Recognition of a DUF3885 domain by a helical minibinder

A surface that mixes exposed aromatic rings with charges of both signs poses a double problem: a partner has to cover the rings while accommodating the charged groups around them. Such a site lay on the DUF3885 domain-containing protein of Ornithinimicrobium humiphilum, approached here with a 64-residue minibinder. Nothing was measured, and all structures and effects on binding were predicted by a model.

The target, possibly one domain of the full protein, had this sequence: MTRSWDLHWPDSEPLGWVLRQNWPDRWVRFHSLPGSKRYADTEDERAEILRRHRTVLADLHGSDAADLLVISTQWGIPAPNHAPFDPDGAWPWRIVLNPLDREAGPIYCWVQSEVDEQALNAILLNAADDKGQFVIADKGLSWLYCPYDGGADVLVGGPEERDSLRDRYSDWLSALESGL

The starting binder had this sequence: MRKIENAVKKVMKFLKNHGYSDGSSFSYEELIKIAKKYADKASNGEELFYLALKEVLKLIRKRR

Modelled complex:
């Protein structure tokens, strides 16, 4: 796992905003609700958040949905003794030093596989509520899907693939020049 | 405003867990002011928490 990550995403922590800064030509952001609304207030809005995330994930992953990886991260001190989501189903992957601020403490990375549909939906809704940091990927780590409150960061193999994805889901893009 | 408030709650929890005392160093209003400074630069709540915390730790080093 470390080898594939360092091949595709060298010198990068598994945090969507770090990946956005390091790989702007491989990055696109989609909003999770109409009008750039950040948080759901109704069950219909929660369903729309899931629909948008699942639509883009299905496009990225293709037909073999059972083989997703979910990376979750925690940072700071004291060291966590379990994953932030599904503590029995995740394993420790790596501990990375926080190169931007050593006083913020290390970043603890957990991985889980064999995520079923219900678990994936729970992860997506927790991300939408700002209740955890997640990166969803294929086992080869060739693309990354980083859901959060208000949307998702998507990282792909190169600018042509990024542009194709951006054009396909242009209705979900930010109106801001920054893309945020 | 929920993004800003959530980030401040995370900063307060971090400071408590890392021995920066009972919160007498920074008021809730001071932390809100710091988080607001970065709100438009952060794409999500976790990024906002990081940016706000980075400034808080810098201020602690300076002893304000």
């Amino acid at each position: 796992m470390t080898r594939s990550w360092d091949l595709h995403w060298p010198d990068s922590e598994p945090l969507g905003w770090v990946l956005r800064q390091n790989w702007p030509d491989r990055w696109v952001r989609f909003h999770s609700l109409p009008g750039s609304k950040r948080y759901a207030d109704t069950e219909d809005e929660r369903a729309e958040i899931l629909r948008r995330h699942r639509t883009v994930l299905a496009d990225l992953h293709g037909s073999d949905a059972a083989d997703l990886l979910v990376i979750s991260t925690q940072w700071g001190i004291p060291a966590p003794n379990h994953a932030p989501f599904d503590p029995d189903g995740a394993w420790p992957w790596r501990i990375v030093l926080n190169p931007l601020d050593r006083e913020a403490g290390p970043i603890y990375c957990w991985v889980q596989s064999e995520v079923d549909e219900q678990a994936l939906n729970a992860i997506l809704l927790n991300a939408a509520d700002d209740k955890g940091q997640f990166v969803i990927a294929d086992k080869g780590l060739s693309w990354l899907y980083c859901p959060y409150d208000g949307g998702a960061d998507v990282l792909v193999g190169g600018p042509e693939e990024r542009d194709s994805l951006r054009d396909r889901y242009s209705d979900w893009l930010s109106a801001l020049e920054s893309g945020l | 405003m929920r993004k800003i408030e959530n980030a401040v709650k995370k900063v307060m929890k971090f400071l408590k867990n890392h021995g920066y005392s009972d919160g007498s160093s920074f008021s809730y209003e001071e932390l809100i002011k710091i988080a607001k400074k970065y709100a438009d630069k952060a794409s999500n709540g976790e990024e906002l928490f990081y940016l706000a915390l980075k400034e808080v730790l810098k201020l602690i080093r300076k002893r304000r």

The binder met the target through its first helix, its third helix and the loop leading into the third. Each mutant was made from, and compared with, the best design so far, called the reference.

According to the prediction, the R2->G mutant bound the target worse than the reference. In the binder's first helix, R2 had rested against target Y39 and formed a salt bridge with D41. Glycine only grazed Y39, and binder E46 also lost its hydrogen bond to target W75. Removing the side chain probably loosened this end of the interface, and the edit was dropped.

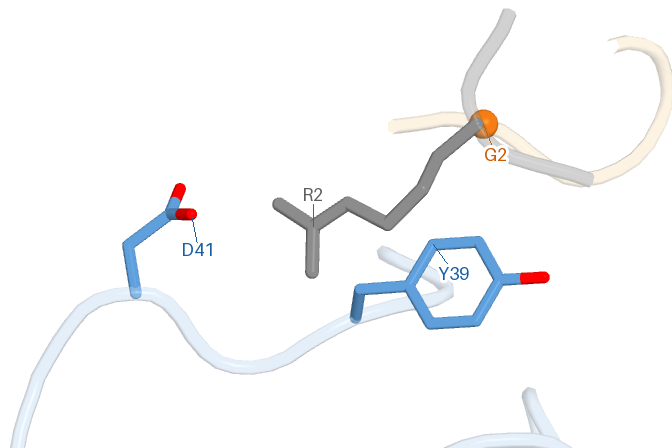
The R2->G edit beside target Y39 and D41, with the old side chain in gray, the new one in orange and target residues in blue. These views use one predicted model apiece and draw its polar contacts as dashes; a bond that most other predictions lack is treated as absent in the text.

Predicted affinity following N6->T and G45->R decreased sharply. Binder N6 had lightly brushed target Y39 and D130, while G45, at the start of the third helix, had hydrogen-bonded through its backbone to target D149. The mutant could not be placed reliably on the target and was discarded. Arginine may have been too large for a spot where the backbone came so close, but the two edits could not be judged separately.

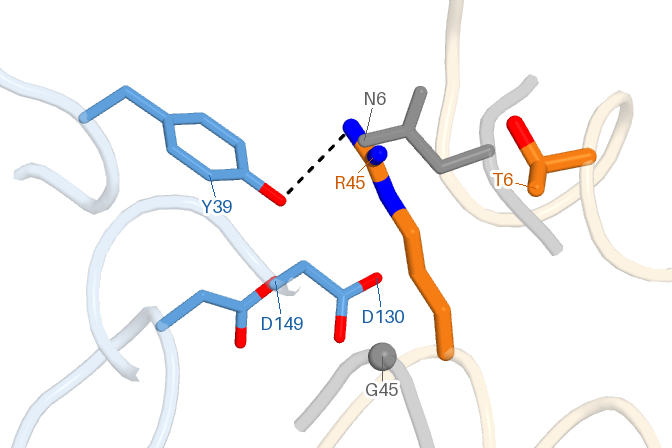
The G45->R and N6->T edits, with target Y39, D130 and D149.

With K10->G, modelled binding suffered badly. Binder K10 had reached from the first helix to form a salt bridge with target D130, and without it no dependable bound arrangement emerged. Glycine both removed that charge pair and put a flexible residue inside a helix, and either could explain the loss. Lysine stayed.

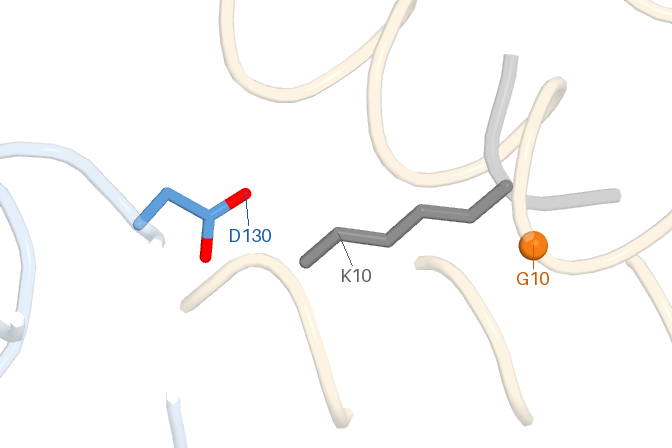
The K10->G edit, with target D130.

The E47->D mutant was predicted to bind far worse than the reference. In the binder's third helix, E47 had lain against target W17 and paired with R20, whereas the mutant's position on the target was uncertain. Aspartate has the same charge but is one methylene shorter and less suited to a helix, so charge alone appeared insufficient here. Glutamate was retained.

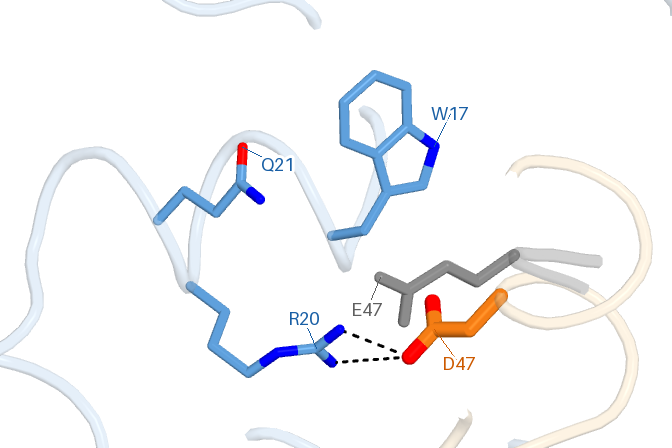
The E47->D edit, with target W17, R20 and Q21.

Computed affinity increased following H18->M and Y50->A. Binder H18, in the first helix, had touched target G76 and I77, and methionine kept the contact with I77. In the third helix, alanine met the same target residues as tyrosine had: W17, W75 and L100. Farther along, binder L57 gained contacts with target D101 and A104, and binder R64 formed a salt bridge with E103. A smaller residue at 50 may have let the helix settle closer, or methionine may have suited the nonpolar I77 better. Neither edit was tested alone, and both entered the new reference.

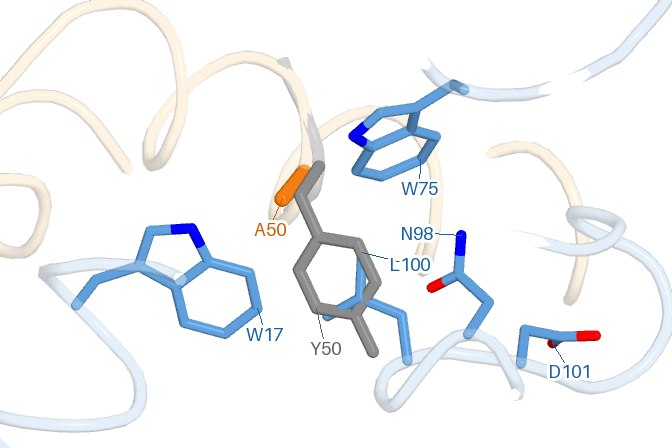
The Y50->A edit, with target W17, W75, N98, L100 and D101.

On replacing the lysine near the binder's N-terminus, K3->F, predicted binding improved. K3 had lain against target R38, bringing like charges together. Phenylalanine kept the contact without the positive charge, and an aromatic ring is generally a good neighbor for arginine. Binder S43 gained a backbone hydrogen bond to target R29, although binder R2 lost a salt bridge to target D129. Relief of repulsion and a better contact surface plausibly both contributed. This mutant became the reference.

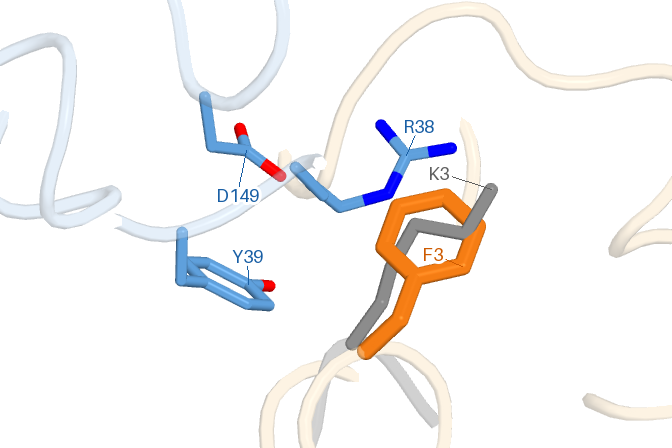
The K3->F edit, with target R38, Y39 and D149.

The model had the mutant carrying F3->E and R64->Y binding worse than the reference. Glutamate at binder position 3 formed a salt bridge with target R38 and touched Y39 as well. However, tyrosine at the binder's C-terminus found no lasting contact to replace the bridge from R64 to target E103, and binder S43 lost its backbone hydrogen bond to R38. A new charge pair thus did not guarantee a net gain. Either edit might have been responsible, and neither was kept.

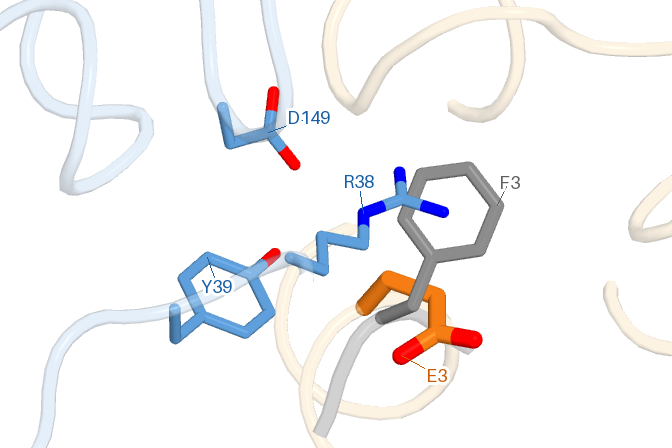
The F3->E edit, with target R38, Y39 and D149.

Following R2->L and F49->T, expected affinity was roughly maintained. Leucine leaned on target Y39 as arginine had, which suggested that the earlier glycine had lacked bulk more than charge. Threonine, in the third helix, gave up the contact of F49 with target W75, and binder L57 slipped away from target E103 and A104. New hydrogen bonds, from binder N17 to the backbone of target I77 and from binder E46 to target W17, may have compensated. The reference stood.

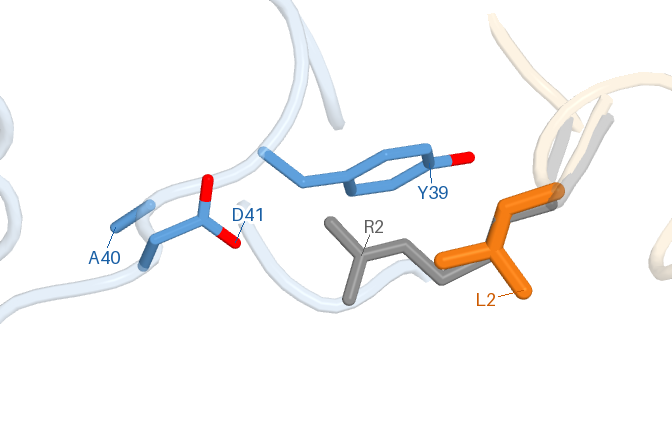
The R2->L edit, with target Y39, A40 and D41.

As for K54->G and R61->H, both in the third helix, computed binding was essentially unaffected. Glycine abandoned the contact of K54 with target L100. Histidine still touched target E103, but offered it a hydrogen bond in place of the salt bridges from R61 to D101 and E103. Binder R64 lost its bridge too. Meanwhile binder F14 and M18 reached target G76 and P78, respectively, and binder Y20 hydrogen-bonded to the backbone of E103, perhaps balancing the losses. The edits were not carried forward.

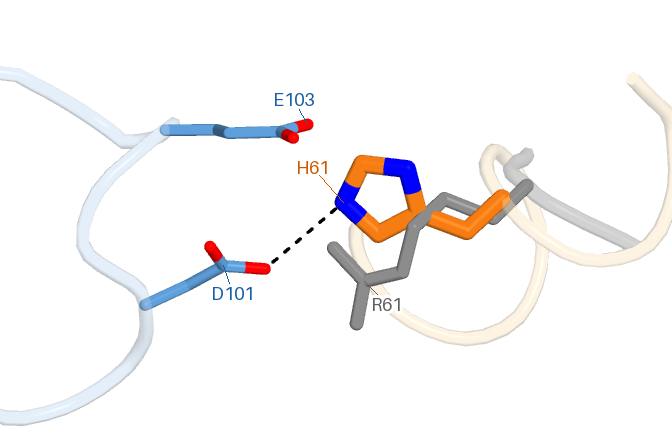
The R61->H edit, with target D101 and E103.

By the prediction, the G45->T mutant bound better than the reference. At the head of the binder's third helix, threonine preserved the backbone hydrogen bond to target D149, added side-chain hydrogen bonds to Y39 and D149, and fitted against D130. Binder N6 also gained a hydrogen bond to Y39, and binder K10 nestled against D130. The position evidently had room for a compact side chain whose hydroxyl could engage the polar groups nearby, though perhaps not for arginine. The edit joined the reference.

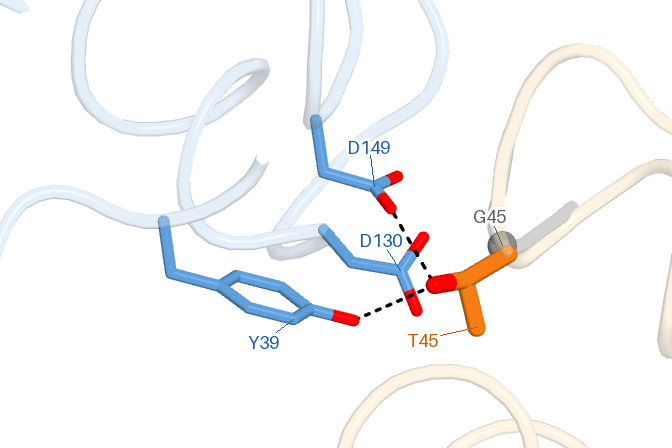
The G45->T edit, with target Y39, D130 and D149.

Modelled affinity following N17->A and S43->A held about level. In the binder's first helix, alanine kept the contact of N17 with target I77 but no longer reached P78. In the loop, A43 reproduced the backbone hydrogen bonds of S43 to target R29 and R38 and its contact with Y148. Since those bonds came from the main chain, the serine hydroxyl appeared dispensable. The reference was unchanged.

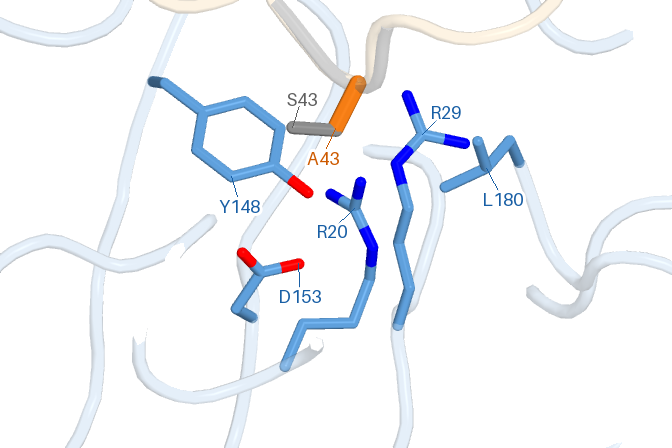
The S43->A edit, with target R20, R29, Y148, D153 and L180.

F14->Y made little difference to predicted binding. From the binder's first helix, F14 had touched target W75, I77 and A104. Tyrosine kept only W75 among these and hydrogen-bonded to the backbone of target G105. Neighboring contacts shifted both ways: binder N17 left target I77 and P78, for example, while binder M18 reached G76. The hydroxyl seemed to trade nonpolar contact for a polar one, and phenylalanine remained.

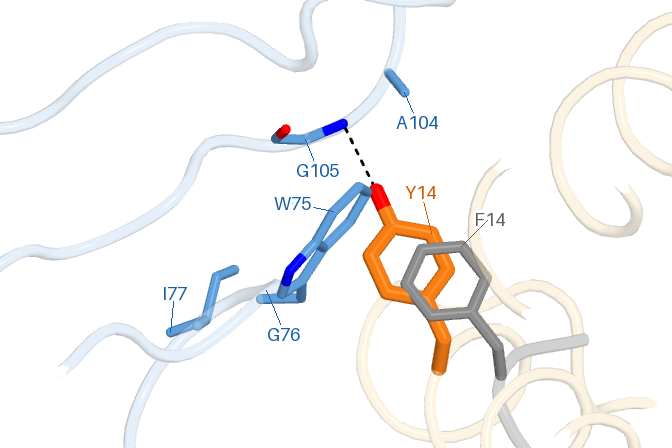
The F14->Y edit, with target W75, G76, I77, A104 and G105.

The mutant with S25->G and N44->S was computed to bind much as the reference did. Both were binder loop positions. Residue 25 had no persistent target contact in either form, and serine at 44 lay against target Y148 just as asparagine had. Binder S43 lost its backbone bond to target R29, and binder L57 its contacts with E103 and A104, with no evident cost. Neither edit was adopted.

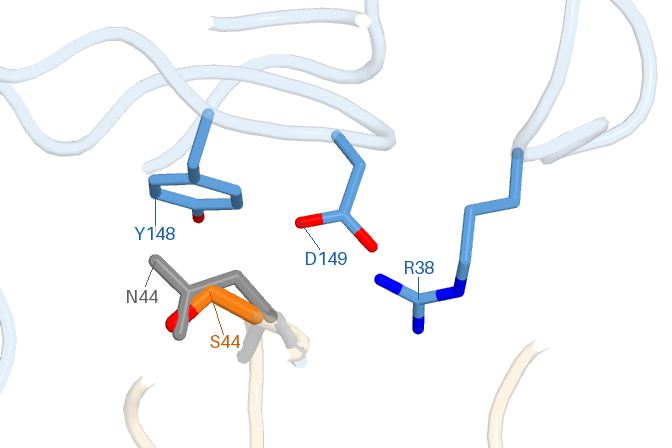
The N44->S edit, with target R38, Y148 and D149.

Predicted affinity after Y38->V and S43->A was likewise maintained. Binder position 38, in the second helix, stayed clear of the target with either residue. Alanine at 43 again preserved the backbone bonds to target R29 and R38, and rested on R29 as well as Y148. Binder L57 and R61 lost some contact around target E103, which the local changes did not readily explain. The reference was kept.

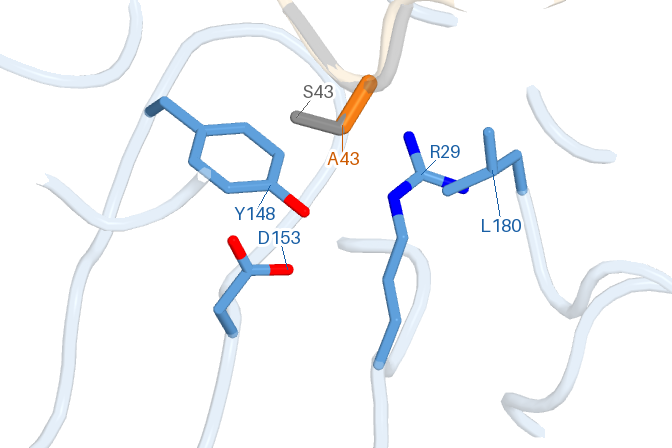
The S43->A edit, with target R29, Y148, D153 and L180.

In the case of R61->K, modelled binding scarcely changed. Lysine, late in the binder's third helix, retained the salt bridge to target D101 and still touched E103, but no longer formed a bridge to it. Binder L57 again parted from target E103 and A104. Together with the histidine mutant, this suggested that the acidic edge accepted several polar partners. Arginine stayed.

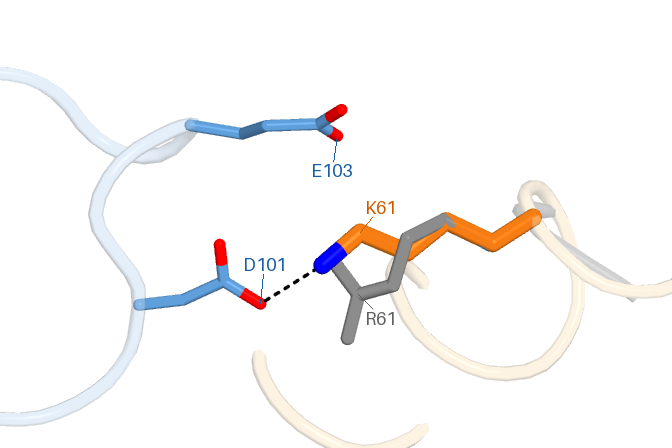
The R61->K edit, with target D101 and E103.

The best design overall carried K3->F, H18->M, G45->T and Y50->A. It was predicted to bind far better than the starting binder, with a confidently modelled interface. Its sequence was: MRFIENAVKKVMKFLKNMGYSDGSSFSYEELIKIAKKYADKASNTEELFALALKEVLKLIRKRR

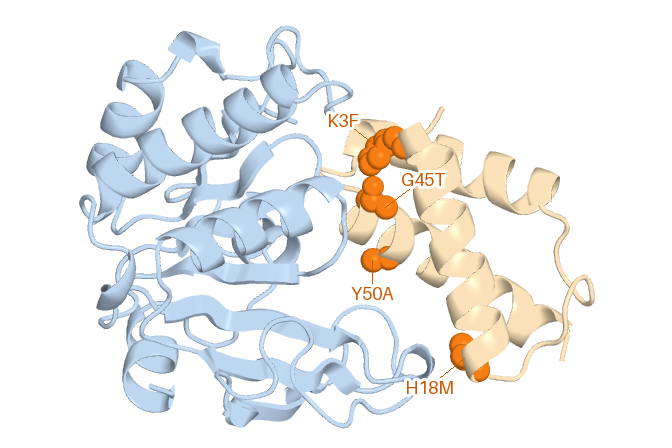
The whole final complex, with the target in pale blue, the binder in pale orange and the side chains that differ from the start as orange spheres.

The predictions favored a binder that matched the target's charges at particular spots: lysine at binder position 10 for target D130, and glutamate at 47 for target R20 and W17. Beside target R38 they favored phenylalanine over lysine at binder position 3, and among target Y39, D130 and D149 a compact hydroxyl-bearing residue, threonine, at 45. Over the nonpolar surface of target W17, W75, I77 and L100, they favored alanine at 50 together with methionine at 18, and accepted either phenylalanine or tyrosine at 14. Position 2 seemed to need enough side chain to cover target Y39. The loop at 43 and 44 tolerated other small residues, and position 61 tolerated other partners for the acidic edge. The predictions argued against glycine at 2 or 10, aspartate at 47 and a positive charge facing target R38. Less certainly, because each came with a second edit, they argued against arginine at 45, threonine at 6, glutamate at 3 and tyrosine at 64.